Student: This site has a loop proline, its ring exposed beside a helix rich in alanine. It belongs to a VapC family toxin from a type II toxin-antitoxin system of the Terrabacteria group.

The target sequence is: MSKWVLDASALLVLLNREPGSDKVEEALAKGASVTAVNLSEVVAKLNDAGMPEQAIRQALGALPMTVVDFDEDLAYRAGLLRQATRGAGLSLGDRACLALAQRTGVAALTADRGWTTLKVNVSVRAVR

The starting helical minibinder is: NKKKNMLLVPLLIADLLVRLAVYGVDENPELIEWAFESLNDIEKDAEEHIEDPEDREAVLSAIREKREEAKKLVEEKKKEKQ

Modelled complex:
């Protein structure tokens, strides 16, 4: 069972060797999930930085994490989180991450410290 | 250059996989198998897709070195459990 849900920023911290990458590594070792929406965000960032598709697939496929489809249930959860998070300017991807953490009852791991002050019923940890 | 950054990504991932394999000895044995399978996959991908022979051999050599490191560290950690 996964103990963490990662957002796109947390994965990028790991892949870019930024401060906090050790926390993401620990989350992967203990069990981590990521929504397909957040995966798509990471794919886009890596591709923008010049990585071709096969390199992206190889790098992300080597990470021991569960990719979770953005299904109808998560769509409702993410949509309903918009009002509670409106002042924070969260994207759909951000809310998808929080929705998965909500559904599974585990903590979300992010590089965005602003998430730690959200008034949502989701445990959030910052990588740095 | 962006293309040179591509050569560093397999090495970063290989280094991560060594640490995950060692972590797996005590915590999650599936990580051991995952790590070695992924190291094999990364090596095959590098062999197939890195065009410059000198860059290709350097990356392959580094990946193989990480695999041997992982084997040694996993074996050492298993002995500590006995």
């Amino acid at each position: 069972m996964s103990k963490w849900v990662l957002d796109a920023s947390a994965l990028l911290v790991l892949l870019n060797r930024e401060p906090g990458s050790d926390k993401v590594e620990e989350a992967l070792a203990k069990g981590a999930s990521v929504t397909a929406v957040n995966l798509s965000e990471v794919v886009a960032k890596l591709n923008d930085a010049g990585m071709p598709e096969q390199a992206i697939r190889q790098a992300l496929g080597a990470l021991p994490m569960t990719v979770v489809d953005f299904d109808e249930d998560l769509a409702y959860r993410a949509g309903l989180l918009r009002q509670a998070t409106r002042g924070a300017g969260l994207s759909l991807g951000d809310r998808a991450c929080l929705a998965l953490a909500q559904r599974t009852g585990v903590a979300a791991l992010t590089a965005d410290r602003g998430w730690t002050t959200l008034k949502v019923n989701v445990s959030v940890r910052a990588v740095r | 250059n962006k293309k040179k950054n591509m050569l560093l990504v397999p090495l970063l991932i290989a280094d991560l996989l060594v640490r995950l394999a060692v972590y797996g000895v005590d915590e999650n044995p599936e990580l051991i198998e995952w790590a070695f399978e992924s190291l094999n996959d990364i090596e095959k991908d590098a062999e197939e897709h890195i065009e410059d022979p000198e860059d290709r051999e350097a990356v392959l050599s580094a990946i193989r070195e990480k695999r041997e490191e992982a084997k040694k560290l996993v074996e050492e950690k298993k002995k500590e459990k006995q």

Tutor: Every structure and binding outcome here is computed by a model, and none is measured. Each step is compared with the parent sequence, the best design so far.

Student: What do the binder substitutions Lys2→His and Leu17→Val do?

Tutor: They give a poorer predicted binder. In the parent's first helix, Lys2 rests against target Ala49 and Leu17 grazes Ala62. The variant has no reliable placement, so I can't separate their effects.

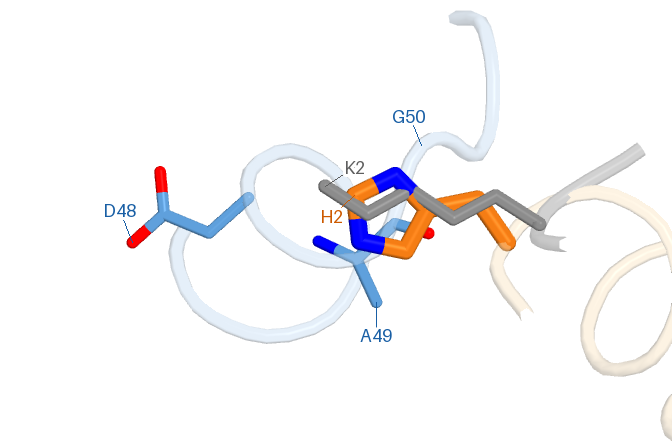
Lys2→His near target Asp48, Ala49 and Gly50, with the old side chain gray, the new one orange and target residues blue. Here and below, any dashes link polar atoms that lie close in one sampled model; a bond that most other predictions lack is treated as absent in the text.

Student: And Leu12→Gly with Leu17→Met?

Tutor: That is a far poorer predicted binder, with an uncertain position. Leu12, also in helix 1, lies against target Arg17. Glycine removes that side chain and tends to loosen helices, though methionine may contribute too.

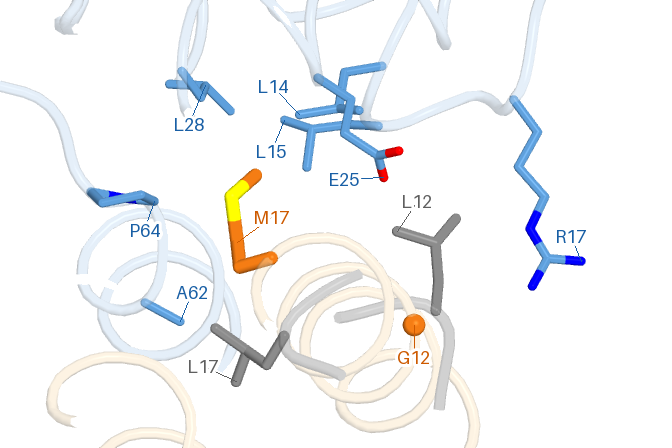
Leu12→Gly and Leu17→Met, laid onto the parent's pose, near target Leu14, Arg17 and Ala62.

Student: How about Leu16→Phe with Trp34→Glu?

Tutor: The pair makes a much poorer predicted binder. Leu16 in helix 1 contacts target Leu14 and Glu25. Trp34 in helix 2 covers target Ala62, Leu63 and Pro64 and hydrogen-bonds to Ala62's backbone. Both patches are altered, and no dependable arrangement emerges.

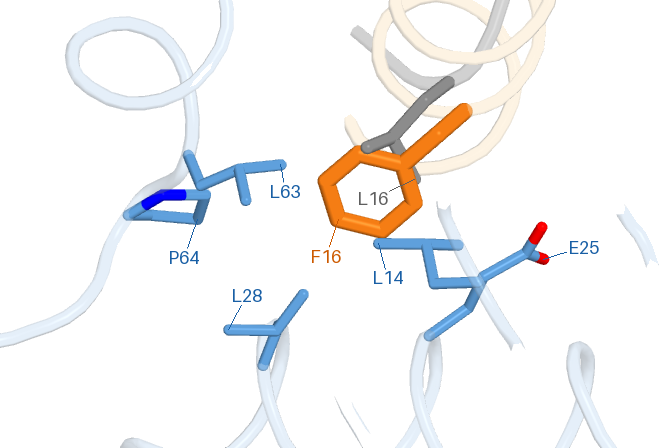
Leu16→Phe near target Leu14, Glu25 and Leu63.

Student: What about Leu20→Trp and Leu31→Ile?

Tutor: A far poorer predicted binder results, without a settled position. These leucines, one from each of the first two helices, meet target Ala29 and Pro64. Tryptophan's bulk or isoleucine's different branching could spoil that shared fit.

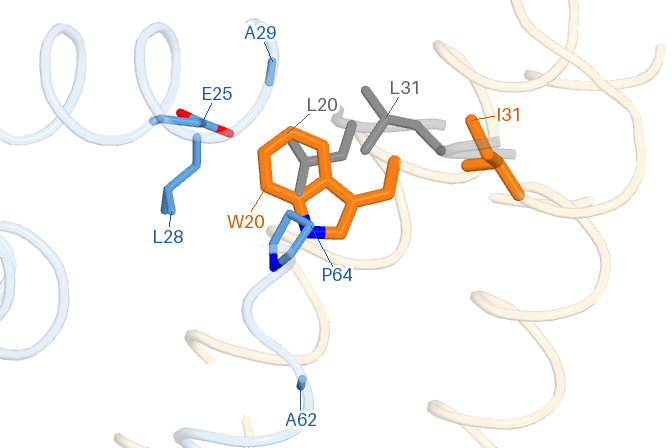
Leu20→Trp and Leu31→Ile around target Ala29 and Pro64.

Student: Suppose only Leu12→Ala is made?

Tutor: It is a poorer predicted binder, and its docking is doubtful. Alanine suits helices, so the likelier problem is that a methyl group cannot reach target Arg17 as leucine does.

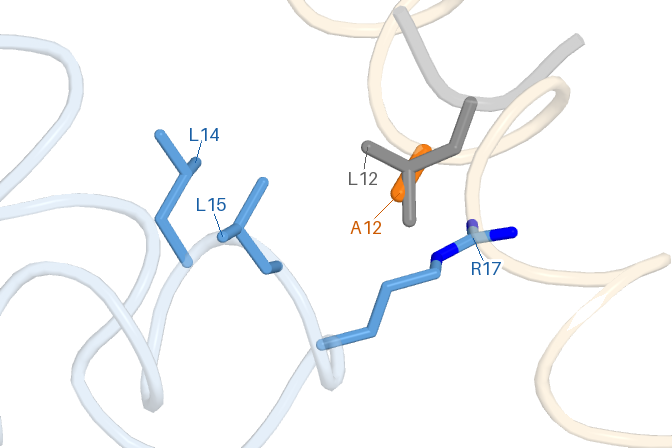
Leu12→Ala near target Leu14, Leu15 and Arg17.

Student: What follows from Arg19→Leu with Asp45→Phe?

Tutor: They yield a poorer predicted binder. Arg19 in helix 1 forms a salt bridge with target Glu25, which leucine cannot do, and Asp45 in helix 2 touches Gln58. The new interface is unresolved, so either could be responsible.

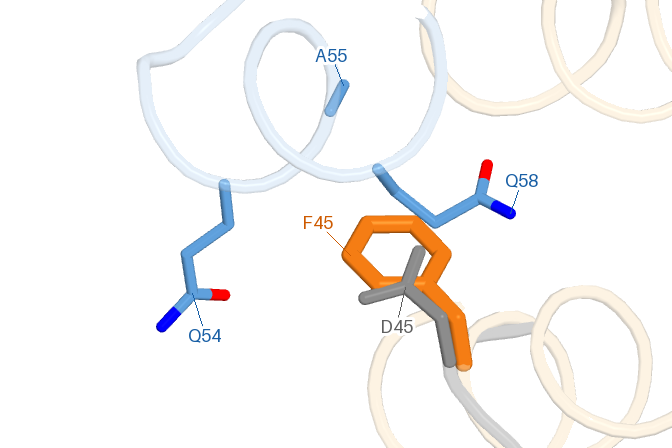
Asp45→Phe beside target Gln54, Ala55 and Gln58.

Student: And Lys2→Met, Ser38→Tyr and Asp45→Glu together?

Tutor: This is a much poorer predicted binder, with no trustworthy placement. The parent's small Ser38, in helix 2, sits against target Ala62, where tyrosine may not fit. The contacts with target Ala49 and Gln58 could also suffer.

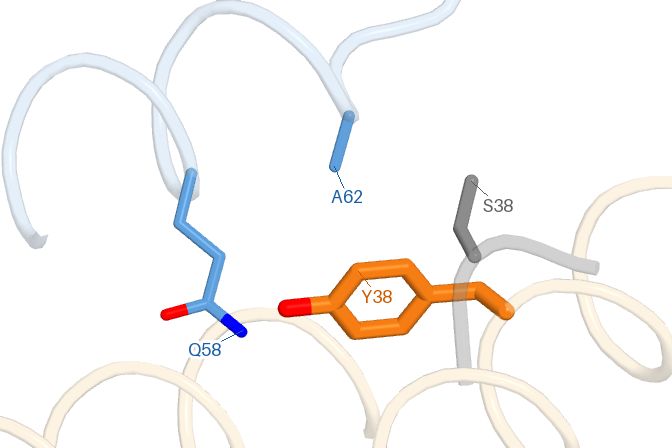
Ser38→Tyr beside target Gln58 and Ala62.

Student: What does Leu12→Tyr do?

Tutor: It gives a better predicted binder and becomes the parent sequence. Tyrosine keeps leucine's contact with target Arg17. Its ring probably offers the long arginine side chain more surface, consistent with the losses when this position shrinks.

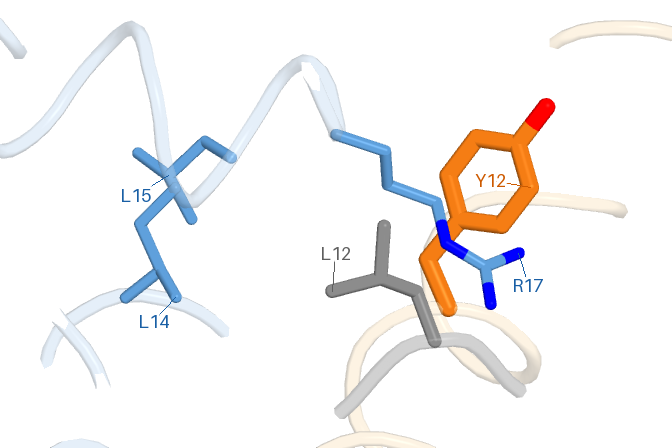
Leu12→Tyr near target Leu14, Leu15 and Arg17.

Student: How does Leu20→Arg fare?

Tutor: It makes a far poorer predicted binder. Leu20 leans on target Pro64 in this parent, and the variant cannot be placed confidently. A charged group presumably sits badly against the nonpolar proline ring.

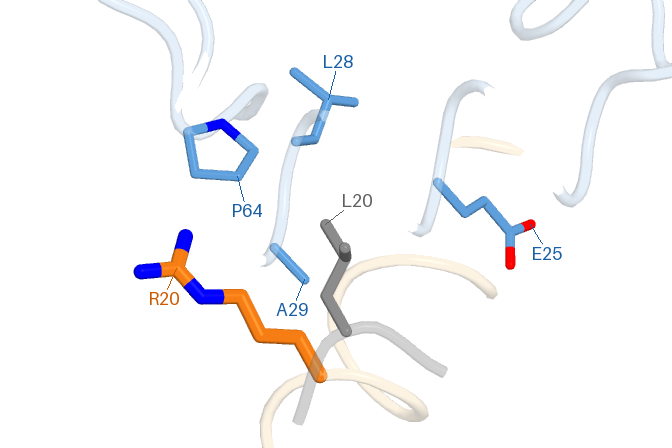
Leu20→Arg near target Glu25, Ala29 and Pro64.

Student: And Trp34→Glu by itself?

Tutor: Alone, it produces a much poorer predicted binder. Glutamate only brushes target Pro64, losing tryptophan's cover of Ala62 and Leu63 and its hydrogen bond. Binder Ser38 now bonds to the Ala62 backbone instead, which suggests that a replacement hydrogen bond cannot make up for the broad ring.

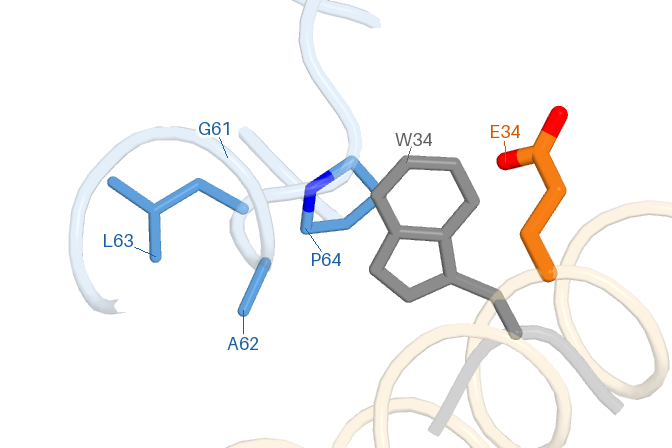
Trp34→Glu beside target Ala62, Leu63 and Pro64.

Student: What happens with Leu16→Asn?

Tutor: The result is a far poorer predicted binder with no clear docking position. Asparagine is near leucine in size but polar, so the patch at target Leu14 and Glu25 seems to need a hydrophobic partner.

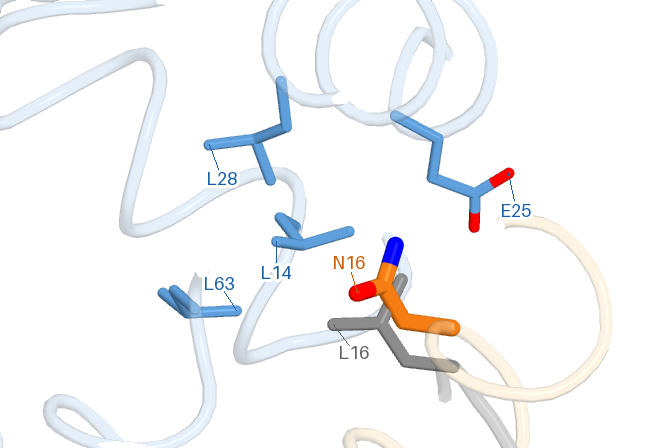
Leu16→Asn near target Leu14, Glu25 and Leu28.

Student: How about Glu27→Lys with Leu31→Gln?

Tutor: Together they make a much poorer predicted binder, again without a reliable interface. Glu27, in a binder loop, skims target Ala29 and Lys30. Lysine there might repel Lys30, while glutamine brings polarity to Leu31's nonpolar contact with Ala29 and Pro64.

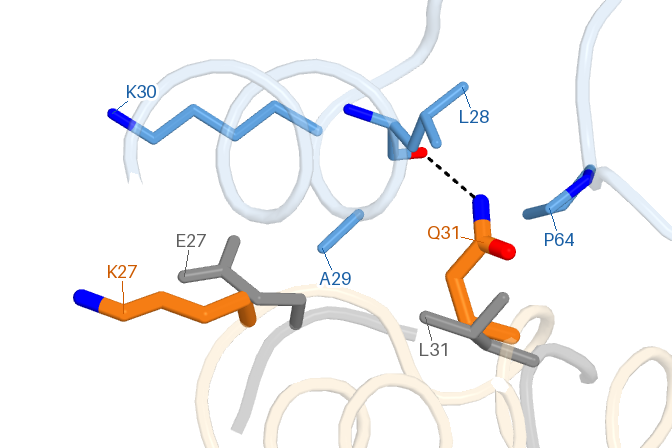
Leu31→Gln and Glu27→Lys near target Ala29, Lys30 and Pro64.

Student: And Arg19→Ile with Asp45→Thr?

Tutor: That variant is a far poorer predicted binder, of uncertain orientation. It removes the salt bridge to target Glu25 and replaces an aspartate that now hydrogen-bonds to Gln54 and touches Gln58. Both new residues are also beta-branched, which helices generally disfavor.

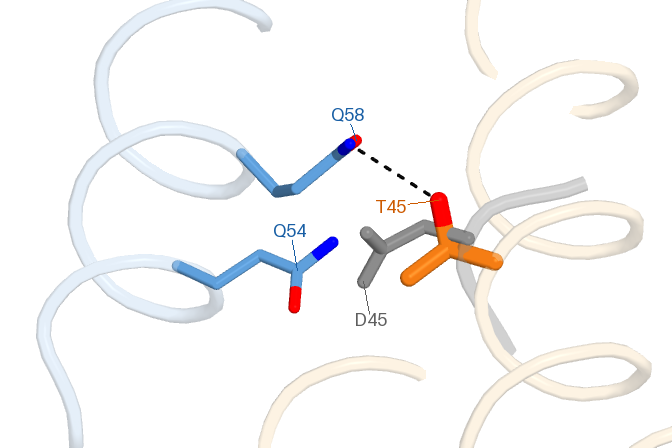
Asp45→Thr beside target Gln54 and Gln58.

Student: What about Leu16→Met, Tyr23→Phe and Leu31→Tyr?

Tutor: They add up to a much poorer predicted binder. Tyr23, late in helix 1, joins Leu31 against target Ala29, while Leu16 meets Leu14 and Glu25. Shape may matter along this strip, but without a credible complex I can't single out one substitution.

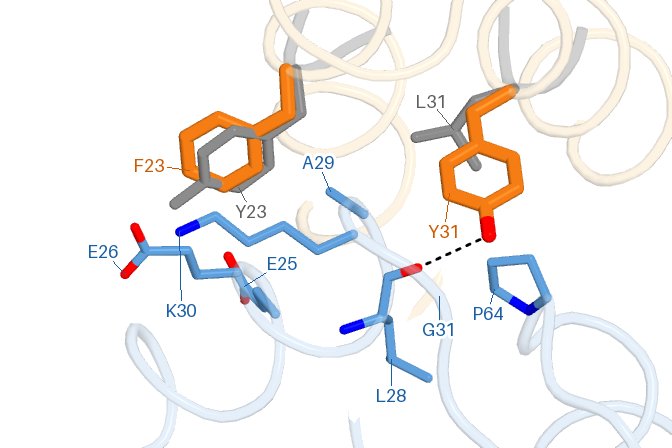
Leu31→Tyr and Tyr23→Phe near target Ala29, Lys30 and Pro64.

Student: What comes of Val9→Phe with Val25→Ala?

Tutor: A better predicted binder, and both are carried forward. Both lie in helix 1, but only position 9 has steady target contact, with Met51 before and after. A larger ring plausibly suits methionine, though its effect isn't isolated. Meanwhile, binder Ile13 loses target Ala59, and binder Leu16 loses target Leu14.

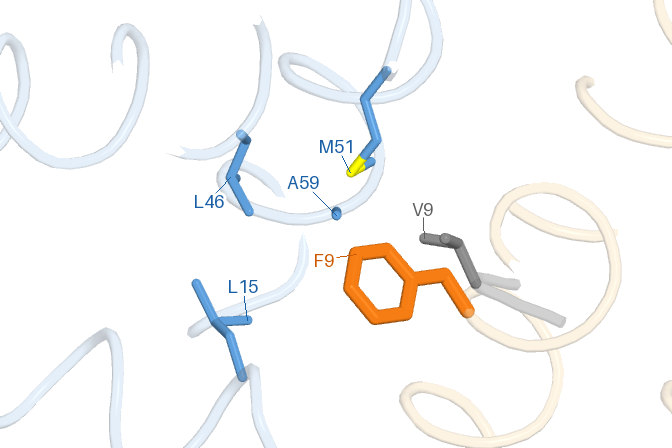
Val9→Phe among target Leu15, Leu46, Met51 and Ala59.

Student: And Leu8→Glu with Leu16→Ile?

Tutor: The pair is a better predicted binder and becomes the parent. Ile16 stays hydrophobic, keeps target Glu25 and recovers Leu14. Position 8, in helix 1, has no steady target contact either way, so glutamate may simply suit solvent better. Either could help.

Elsewhere, binder Ile13, Leu17 and Glu27 gain contacts with target Ala59, Ala62 and Lys30, respectively. Binder Tyr23 leaves target Ala29, and Arg19 no longer nestles against Glu25.

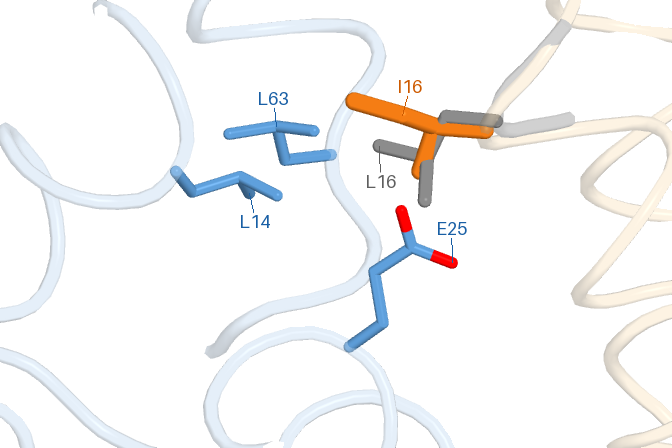
Leu16→Ile near target Leu14, Glu25 and Leu63.

Student: What do Asp26→Glu, Ile32→Val and Lys81→Leu do?

Tutor: They give a better predicted binder, so all three stay. They sit in a loop, helix 2 and helix 3, and none steadily touches the target before or after. Binder Tyr23 regains target Ala29 while Glu27 loses Lys30, but the contacts don't explain the gain.

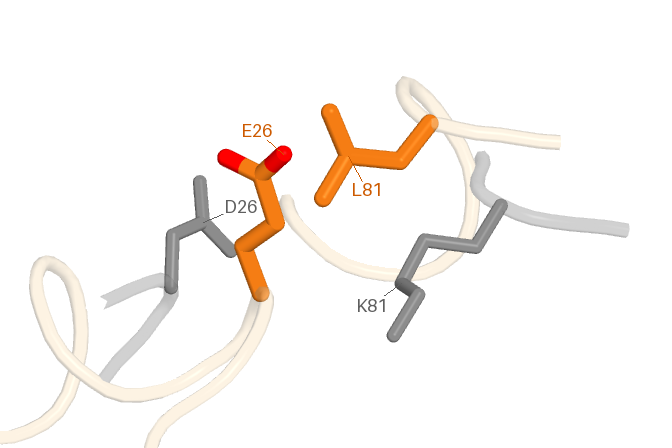
Asp26→Glu and Lys81→Leu, with no target residue close enough to be drawn.

Student: How about Pro10→Lys with Ile13→Leu?

Tutor: This is a poorer predicted binder, so the parent stands. In helix 1, Lys10 just reaches target Gln58, where proline has no steady contact, and Leu13 keeps isoleucine's contact with Ala59. Binder Leu17 loses target Ala62, perhaps because the helix shifts.

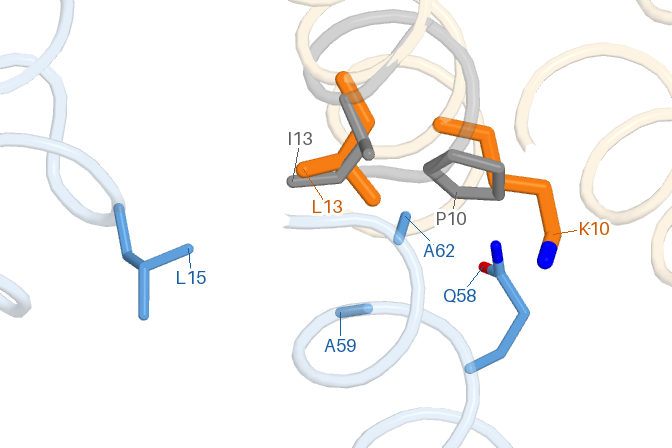
Ile13→Leu and Pro10→Lys near target Gln58, Ala59 and Ala62.

Student: Which design is best overall?

Tutor: The one carrying Leu8→Glu, Val9→Phe, Leu12→Tyr, Leu16→Ile, Val25→Ala, Asp26→Glu, Ile32→Val and Lys81→Leu. It is a far better predicted binder than the start, with a confidently modelled interface.

Its sequence is: NKKKNMLEFPLYIADILVRLAVYGAEENPELVEWAFESLNDIEKDAEEHIEDPEDREAVLSAIREKREEAKKLVEEKKKELQ

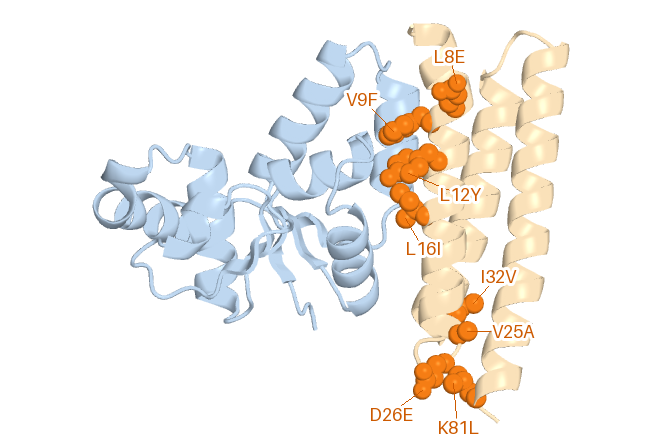
The whole final complex, with the target pale blue, the binder pale orange and side chains that differ from the start as orange spheres.

Student: So what does this target want from a binder?

Tutor: The predictions favor a hydrophobic face spanning two helices. Binder Trp34 covers target Ala62 to Pro64, with Leu20 and Leu31 against Ala29 and Pro64. Position 16 suits a branched hydrocarbon such as isoleucine, facing target Leu14 and Glu25.

Aromatic rings do well further along. In the best design, binder Tyr12 contacts target Leu15 and Arg17 and hydrogen-bonds to Leu14's backbone, while Phe9 meets target Leu15, Met51 and Ala59.

The favored designs also keep binder Arg19 paired with target Glu25, Asp45 bonded to Gln54 and a small Ser38 against Ala62, though none of these is changed alone. The clearest things to avoid, according to the predictions, are shrinking position 12 and putting polar or charged side chains at 16, 20 or 34.